# Nanobody designs against a RelE/ParE family toxin

The target was a type II toxin-antitoxin system RelE/ParE family toxin from Bacteroidota.

Target sequence: MAKEIIWSKRALKDRFQILEYWINRNQSSSFSKKLDLIFLQKIKLLSLYPHIGKKTNFDSIRIKVVNNYLIFYEISETHIYILSIKDGRQNPMEFKNI

Starting nanobody (numbered sequentially, without an antibody scheme): EVQLVESGGGLVQAGGSLRLSCAASGSDLADYPNRWYRQAPGKQRELVASISYAGTTKYVDSVKGRFTISRDNAENTLYLQMNSLKPEDTAVYYCWDFQGFISSPDYWGQGTQVTVSS

Predicted structure:
């Protein structure tokens, strides 16, 4: 059964900060629109396939990698909680044990 | 700058109770996963209790029915109520916060020592 996707306040903030970063860097919304569609598409898949992300040392919390971004999410019986989106290039070794 | 300060440990006789506190700064505990871990001498750090984003609590079997994890979002504080303490519960107790982990993945506080005498 498909789980409901819920965005945490932090994850929404991360998402829009990432999109704003690319708009400002590129002086265009083109890449941010494409990136956001990919985020939403990949996150939608988690509702059907919750365990496709990488395991972490913290049971029920997983990471889905999208365009070098790390999407942290928690699986419950009925929901997928999107907890945070981090740029995987900034501190890749710190999350390696996840 | 994330900081987690554990407190409330001490020396207590078997069967006694303690309440541990974890005060967070530079991080918001509200509505995010939080956990308590413990580490006995010569052993690996192990999970004790967790509270999920949605508030669902889980416990390792050895502490079920004796320990209760909770948090106070207004005080930004995580708690572990420990009842019916056993010598096997002797350890340094550490809190874990998801948002603190995201900011500083290798960070741990100093912990708080719990010593249960028979």
């Amino acid at each position: 059964m498909a789980k409901e996707i819920i965005w945490s306040k932090r994850a929404l903030k991360d998402r829009f900060q990432i999109l704003e970063y690319w708009i400002n860097r590129n002086q265009s919304s083109s890449f941010s629109k494409k990136l956001d569609l990919i985020f939403l598409q990949k996150i939608k898949l988690l509702s059907l396939y919750p365990h496709i992300g990488k395991k972490t040392n913290f049971d029920s919390i997983r990471i889905k990698v999208v365009n070098n971004y790390l999407i942290f999410y928690e699986i419950s019986e009925t929901h997928i909680y999107i907890l945070s989106i981090k740029d995987g290039r900034q501190n890749p070794m710190e999350f390696k044990n996840i | 700058e994330v900081q987690l300060v554990e407190s409330g440990g001490g020396l207590v006789q078997a069967g006694g109770s303690l309440r541990l506190s974890c005060a967070a700064s530079g991080s918001d505990l509200a509505d995010y996963p939080n956990r308590w871990y413990r580490q006995a001498p010569g052993k690996q750090r192990e999970l004790v209790a967790s509270i999920s984003y949605a508030g669902t609590t889980k416990y390792v079997d050895s502490v079920k029915g004796r320990f209760t994890i909770s948090r106070d979002n207004a005080e930004n504080t995580l708690y572990l109520q420990m009842n019916s303490l056993k010598p096997e519960d002797t350890a340094v107790y550490y809190c874990w916060d998801f948002q603190g982990f995201i900011s500083s993945p290798d960070y741990w506080g100093q912990g708080t020592q719990v010593t249960v005498s028979s």

All structures and binding effects described here were computed, and none was measured.

## 1. Y53->F

The binder's Y53, in CDR2, lay against target S8, Y81 and L83, and its backbone hydrogen-bonded to target E74. With the starting nanobody as the baseline, Y53->F lowered predicted affinity and was dropped. No reliable pose emerged, so contacts could not explain the cost of removing the hydroxyl in this background.

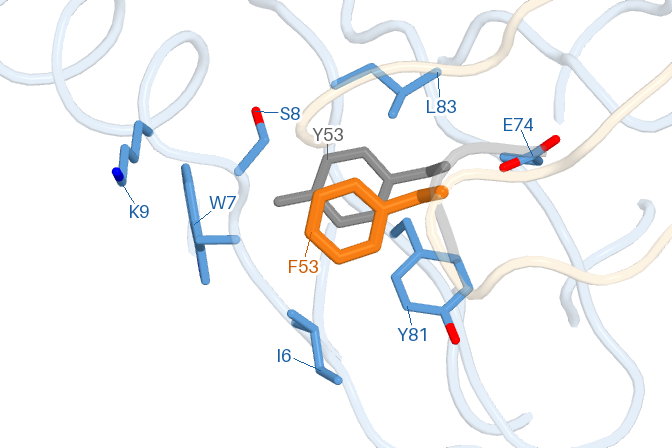
Y53->F near target S8, E74, Y81 and L83, with the old side chain in gray, the new one in orange and target residues in blue. In every panel, a dashed line is a polar contact in that particular model; the text counts only contacts that most of the models share.

## 2. P105->G

P105, in the binder's CDR3, rested on target E94 and F95. The binder bearing P105->G was predicted to stick less well than the baseline, which stayed in place. Its position on the target was uncertain. Glycine frees a backbone that proline restrains, so the loop may have become too mobile.

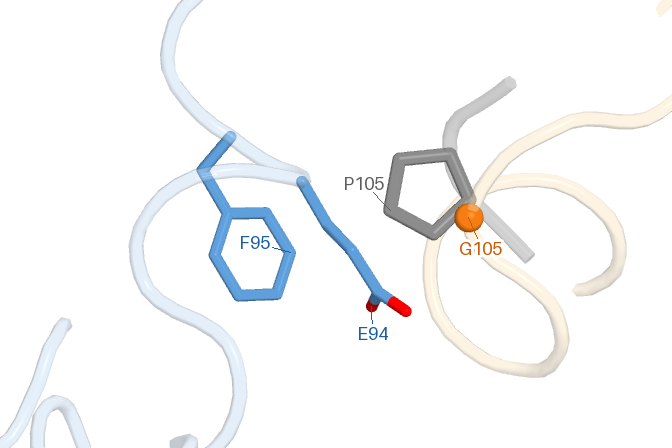
P105->G beside target E94 and F95.

## 3. G100->A/F101->W/S103->N

In CDR3, F101 touched target F58, F95 and I98, while binder G100 and S103 made no lasting contact. The variant was expected to bind more strongly than the baseline and replaced it.

W101 kept the old partners and also reached target T56, I61 and F72. Binder N103 grazed target R10 and K86, binder A100 remained unengaged, and binder W96 gained target I61. The larger indole probably covered this mostly hydrophobic patch more fully, though no substitution was tested alone.

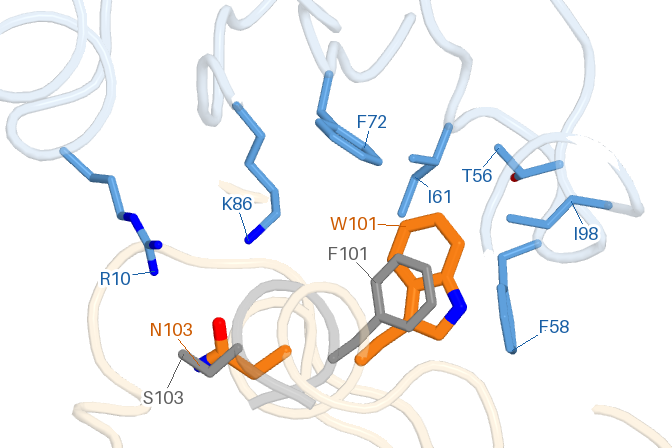
F101->W/S103->N with target R10, T56, F58, I61, F72, K86 and I98.

## 4. F98->I/N103->L

Binder F98, in CDR3, sat against target I61, F72, L83 and S84, and binder N103 brushed target R10 and K86. Following the substitutions, modelled binding was weaker, and neither was kept. I98 retained only target I61 and L83, and binder L103 skimmed target K86. Isoleucine's branching near the backbone may have fitted poorly, or leucine may have been ill suited to charged neighbours.

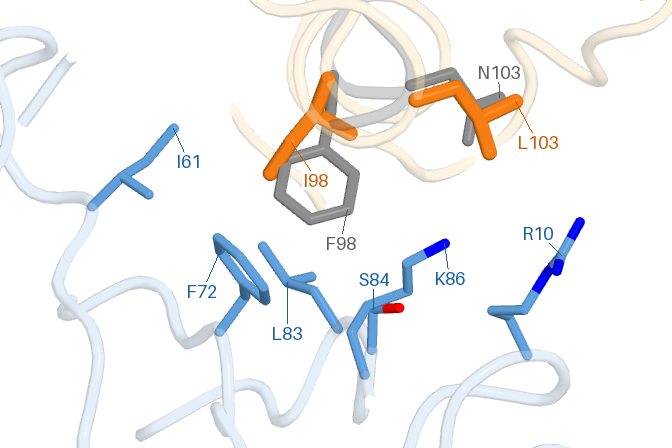
F98->I/N103->L among target R10, I61, F72, L83, S84 and K86.

## 5. Y32->I/F98->E

Y32, in CDR1, lay against target S8 and R10, hydrogen-bonding to the former and to the latter's backbone. Binder F98 contacted target I61, F72, L83 and S84. The pair sharply lowered predicted affinity and was discarded. No dependable pose was found. Placing a charge among hydrophobic side chains was a plausible cause, but its effect could not be separated from that of Y32->I.

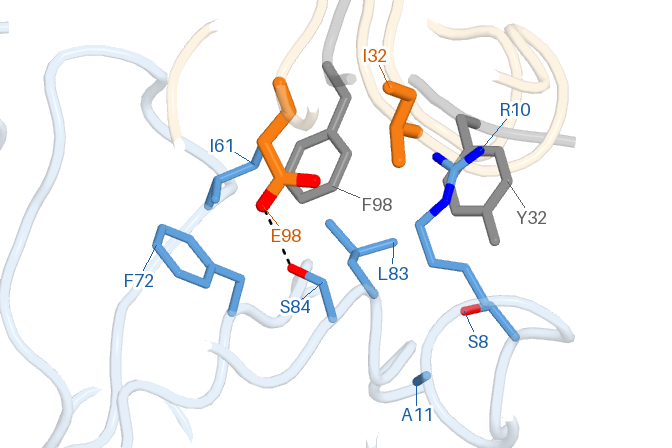
Y32->I/F98->E with target S8, R10, I61, F72 and L83.

## 6. P105->D

The binder's P105 leaned on target E94 and F95. With aspartate there, the binder was predicted to stick about as well as the baseline, which was retained. D105 only grazed target E94. Binder Y32 lost its bond to the target R10 backbone, and binder W101 lost target I61. The proline's packing thus seemed dispensable, consistent with flexibility having been glycine's problem.

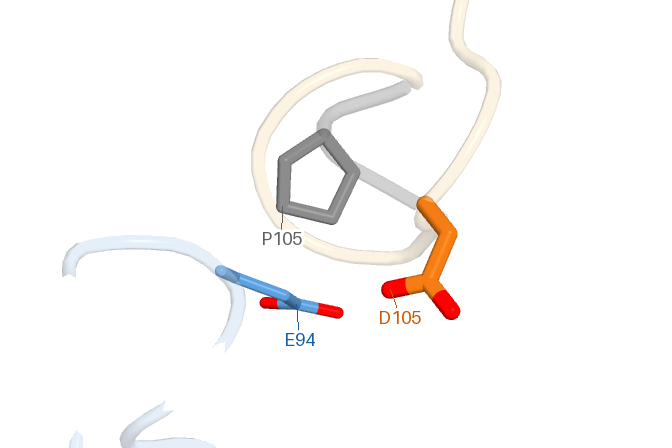
P105->D beside target E94, with the old binder laid onto the new pose.

## 7. Y32->F/P33->A/Q99->D

In CDR1, Y32 hydrogen-bonded to target S8 and the R10 backbone, and binder P33 touched target I61, E74 and L83. In CDR3, Q99 hydrogen-bonded to target R10. The variant was expected to bind far more weakly than the baseline and was set aside. It could not be placed with confidence. Losing the tyrosine hydroxyl or the proline ring may have unsettled CDR1, although the new charge could also have contributed.

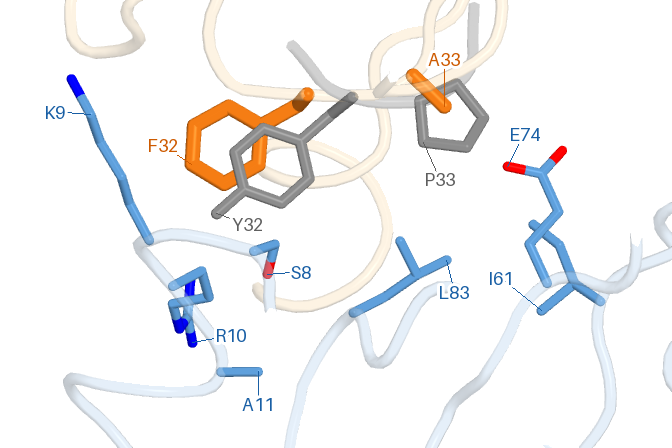
Y32->F/P33->A near target S8, R10, I61, E74 and L83.

## 8. F98->L

The ring of binder F98 met target I61, F72, L83 and S84. Following F98->L, the binder was predicted to bind more strongly and became the baseline.

L98 touched only target I61 and L83. Binder Y32 and Q99 lost their hydrogen bonds with target R10, and binder W101 lost target I61, so the contacts did not explain the gain. Leucine may simply have fitted with less strain. Isoleucine had reached the same partners in design 4, suggesting that its shape or the accompanying N103->L had been the liability there.

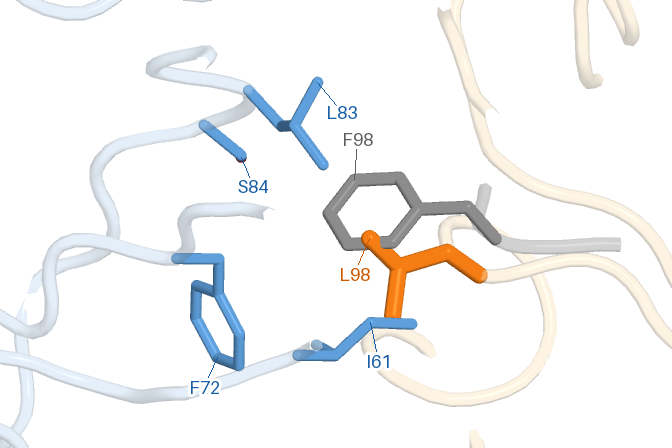
F98->L against target I61, F72, L83 and S84.

## 9. Y32->F/W96->Y

Binder Y32 now rested on target R10, and W96, in CDR3, on target F58 and I61. Relative to the baseline, the pair reduced computed affinity and was not adopted.

F32 touched target R10 and S84, while binder Y96 kept only target F58. Binder D31, R35 and L98 gained contacts, but binder P33 left target E74 and framework Y37 left target F58. Disturbed aromatic packing around F58 may have outweighed the additions.

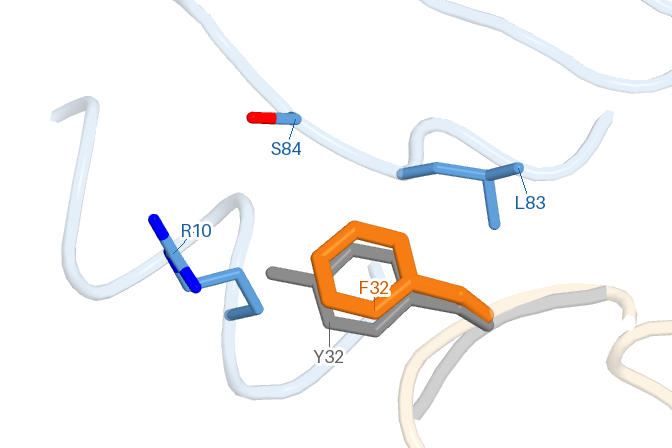
Y32->F with target R10, L83 and S84.

## 10. P33->T

The binder's P33 nestled against target I61, E74 and L83. The binder bearing P33->T was predicted to stick far worse than the baseline, so proline stayed.

T33 hydrogen-bonded to target E74 but gave up the hydrophobic partners. Binder Y53 lost its backbone bond to that glutamate, and binder W96 and L98 lost target I61, although binder D31 reached target R10. The new hydrogen bond apparently displaced an existing one while sacrificing proline's nonpolar fit.

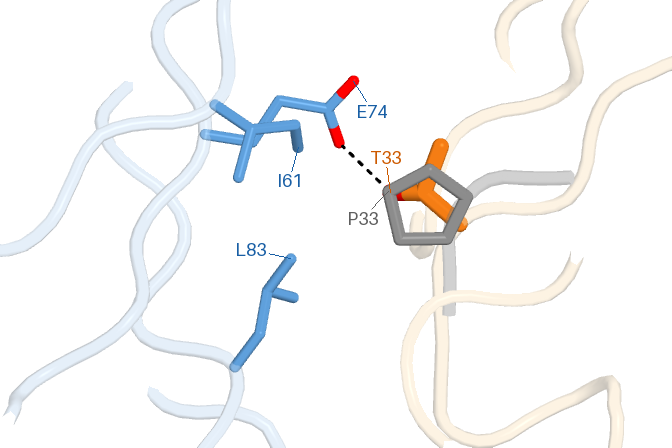
P33->T beside target I61, E74 and L83.

## 11. Y32->L/I102->M

Binder Y32 contacted target R10, and I102, in CDR3, lay against target F72 and K86. Much weaker binding than the baseline's was expected of this variant, and it was dropped.

Both positions kept their partners, with L32 adding target L83 and M102 adding target S84. Binder Q99 regained its bond to target R10, while binder P33 lost target E74. These contacts did not account for so large a decline, though ordering a flexible methionine may have carried a cost.

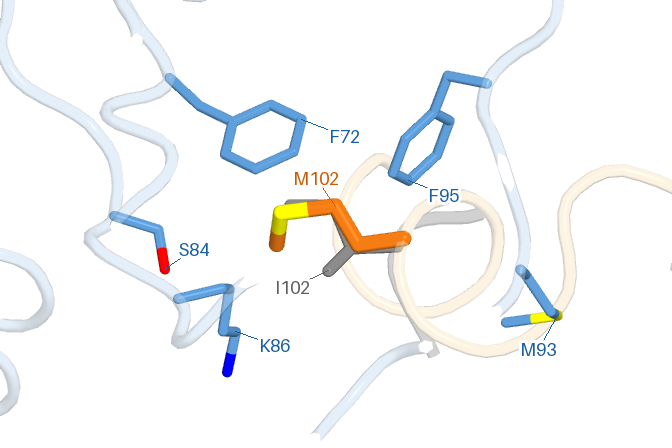
I102->M among target F72, S84, K86, M93 and F95.

## 12. Y53->Q/Q99->K

Binder Y53 covered target S8, Y81 and L83 and bonded through its backbone to target E74, whereas binder Q99 had no persistent partner. The pair greatly lowered predicted affinity and was rejected. No trustworthy pose resulted. Glutamine removed an aromatic surface and lysine brought positive charge near target R10, either of which could have been responsible.

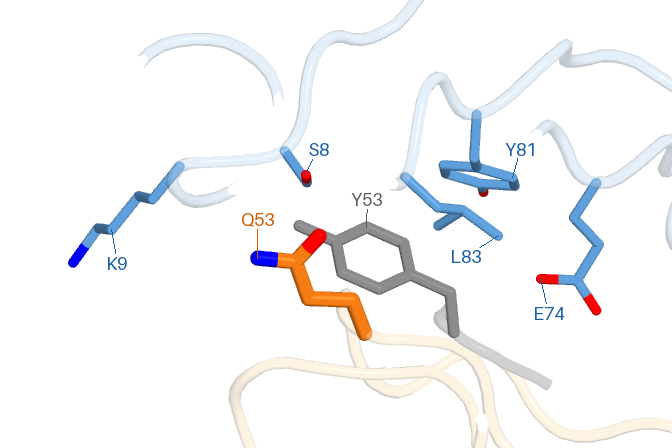
Y53->Q near target S8, E74, Y81 and L83.

## 13. Y53->F

This substitution was repeated on the current baseline, where binder Y53 still met target S8, Y81, L83 and E74. The resulting binder was predicted to stick about equally well, and the baseline was unchanged. F53 reproduced the packing and the backbone bond. The hydroxyl therefore seemed unnecessary here, and the contrast with design 1 suggested a dependence on the altered CDR3.

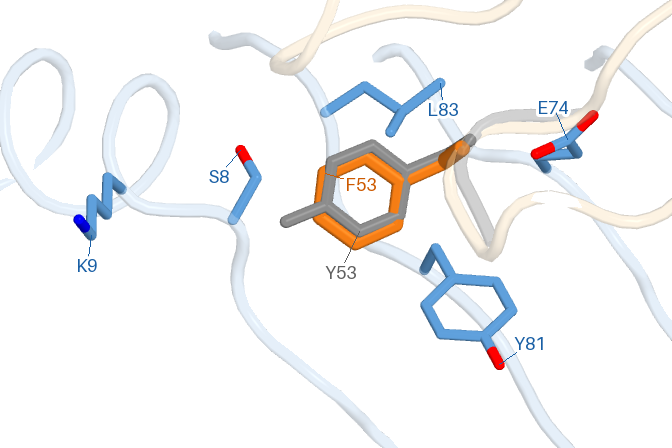
Y53->F with target S8, K9, E74, Y81 and L83.

## 14. D31->S/A54->K

D31, in CDR1, lightly brushed target L83, and A54, in CDR2, sat on target Y81. Following the substitutions, the binder bound more weakly in the prediction and was not kept.

S31 still grazed target L83, and binder K54 touched target I6 and Y81. However, binder R35 lost a salt bridge with target D59, and binder W96 and L98 lost target I61. The added bulk or more positive charge may have shifted the binder.

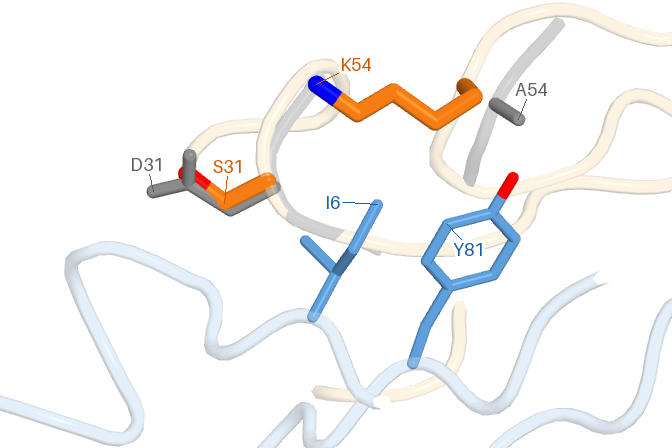
D31->S/A54->K with target I6 and Y81.

## 15. W96->Y

The binder's W96 spanned target F58 and I61. On its own, W96->Y took computed affinity below the baseline, so tryptophan remained.

Y96 touched only target F58. Binder L98 gained that residue and binder W101 gained target N57, but binder Y37, Y32 and R35 lost their holds on target F58, R10 and the D59 backbone, respectively. As in design 9, the smaller ring seemed to support the surrounding packing less well.

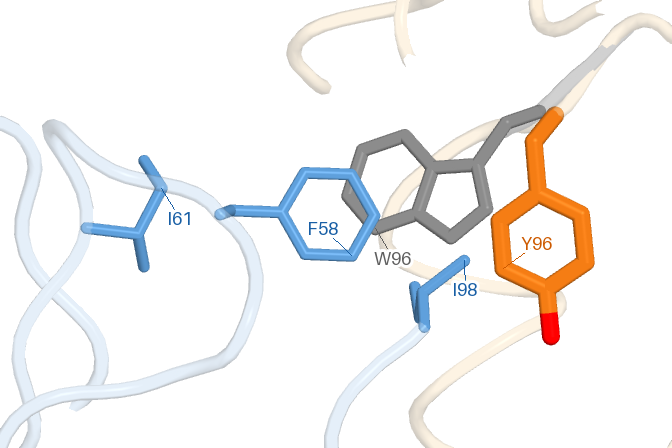
W96->Y near target F58, I61 and I98.

## 16. A54->D/W101->Y

Binder A54 touched target Y81, and binder W101 lay across target T56, F58 and F72. The binder bearing both substitutions was predicted to hold on about as well as the baseline and did not replace it.

D54 added a hydrogen bond to target Y81, binder S52 bonded to target E74, and binder Y101 met target F58 and F95. Binder R35 lost its salt bridge, and binder W96 and L98 left target I61. Polar gains in CDR2 may have offset the losses elsewhere.

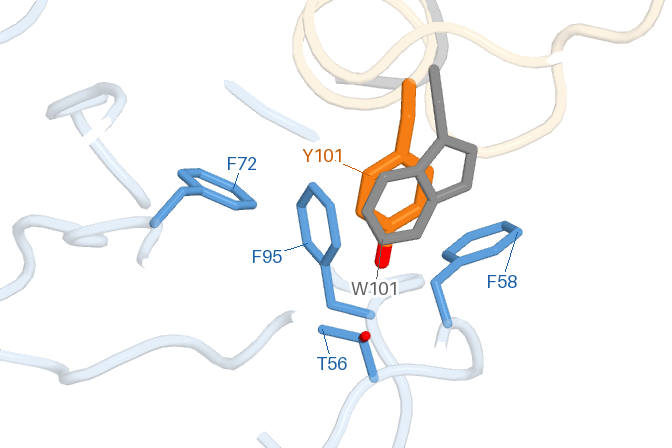
W101->Y among target T56, F58, F72 and F95.

## 17. Y32->S/Y53->F

Binder Y32 leaned on target R10, while binder Y53 lay on target S8, Y81 and L83 with its backbone bonded to target E74. The variant was expected to show stronger binding and became the baseline.

S32 made no stable contact, and F53 preserved the tyrosine's interactions. Binder D31 now rested on target K9 and hydrogen-bonded to the target backbone at K9 and R10. Binder R35 lost its salt bridge, and binder W96 and L98 lost target I61. Since Y53->F alone had been neutral on the same baseline, Y32->S probably drove the gain, alone or in concert with it, perhaps by giving D31 room to approach.

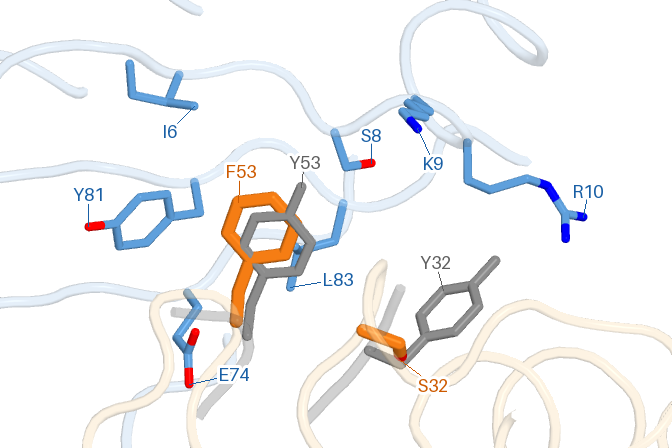
Y32->S/Y53->F with target S8, K9, R10, E74, Y81 and L83.

## 18. D31->Y/I102->L/P105->V

Binder D31 held the target backbone at K9 and R10, binder I102 touched target F72 and K86, and binder P105 met target E94 and F95. Following these substitutions, modelled binding was far weaker, and the baseline stood.

Y31 had no lasting partner. Binder L102 added target M93, binder V105 traded target E94 for P92, and binder W101 lost target T56, F72 and F95. Losing the aspartate's bonds and dislodging the tryptophan were both plausible causes, but no single substitution could be blamed.

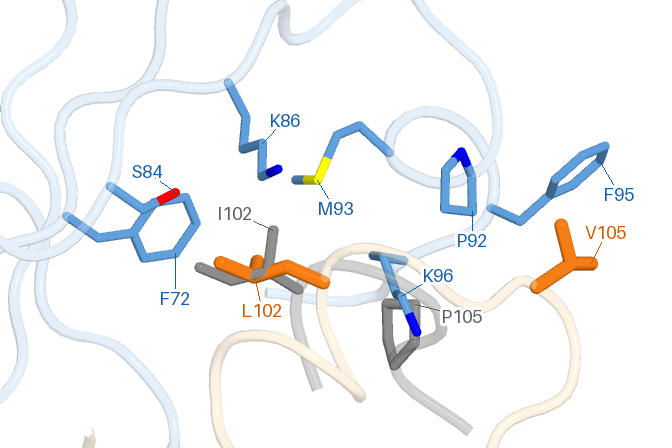
I102->L/P105->V near target F72, K86, P92, M93 and F95.

## The resulting nanobody

Design 17 was the best overall, with far stronger predicted binding than the start and a confidently modelled interface. It carried Y32->S/Y53->F/F98->L/G100->A/F101->W/S103->N.

Final sequence: EVQLVESGGGLVQAGGSLRLSCAASGSDLADSPNRWYRQAPGKQRELVASISFAGTTKYVDSVKGRFTISRDNAENTLYLQMNSLKPEDTAVYYCWDLQAWINSPDYWGQGTQVTVSS

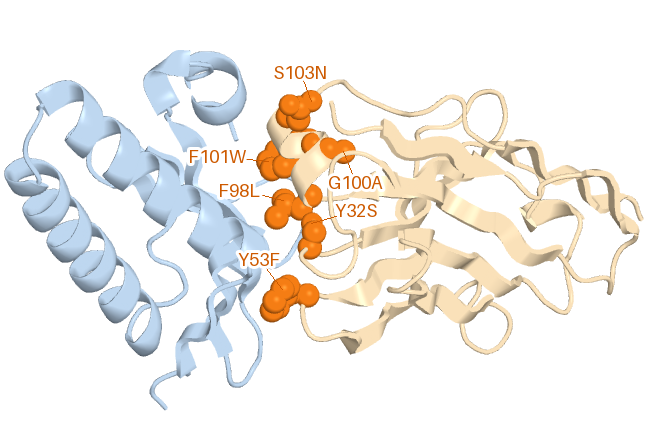
The whole final complex, with the target in pale blue, the binder in pale orange and side chains that differ from the start as orange spheres.

## What the target wanted from a binder

The predictions favored broad nonpolar coverage of the target's hydrophobic surface. Binder R35, Y37, W96 and W101 surrounded target F58, and binder W101 and I102 covered target F72. Tryptophan was preferred to tyrosine at binder position 96, whereas position 101 tolerated tyrosine alongside A54->D. Around target L83, the favored binder residues were proline at 33, an aromatic ring at 53 and leucine at 98.

Polar contacts completed the modelled interface: binder D31 to the target K9 and R10 backbone, binder Q99 to target R10 and the L83 backbone, binder R35 to the target D59 backbone, and the binder F53 backbone to target E74. A small serine at binder position 32 appeared to let D31 make its bonds.

The predictions disfavored P33->T strongly, and also W96->Y and P105->G. Combinations containing F98->E, Y53->Q, a charge at binder position 99 or a replacement for binder I102 fared far worse, although individual causes were unresolved. Added contacts did not reliably bring stronger predicted binding, particularly when established ones were disturbed elsewhere.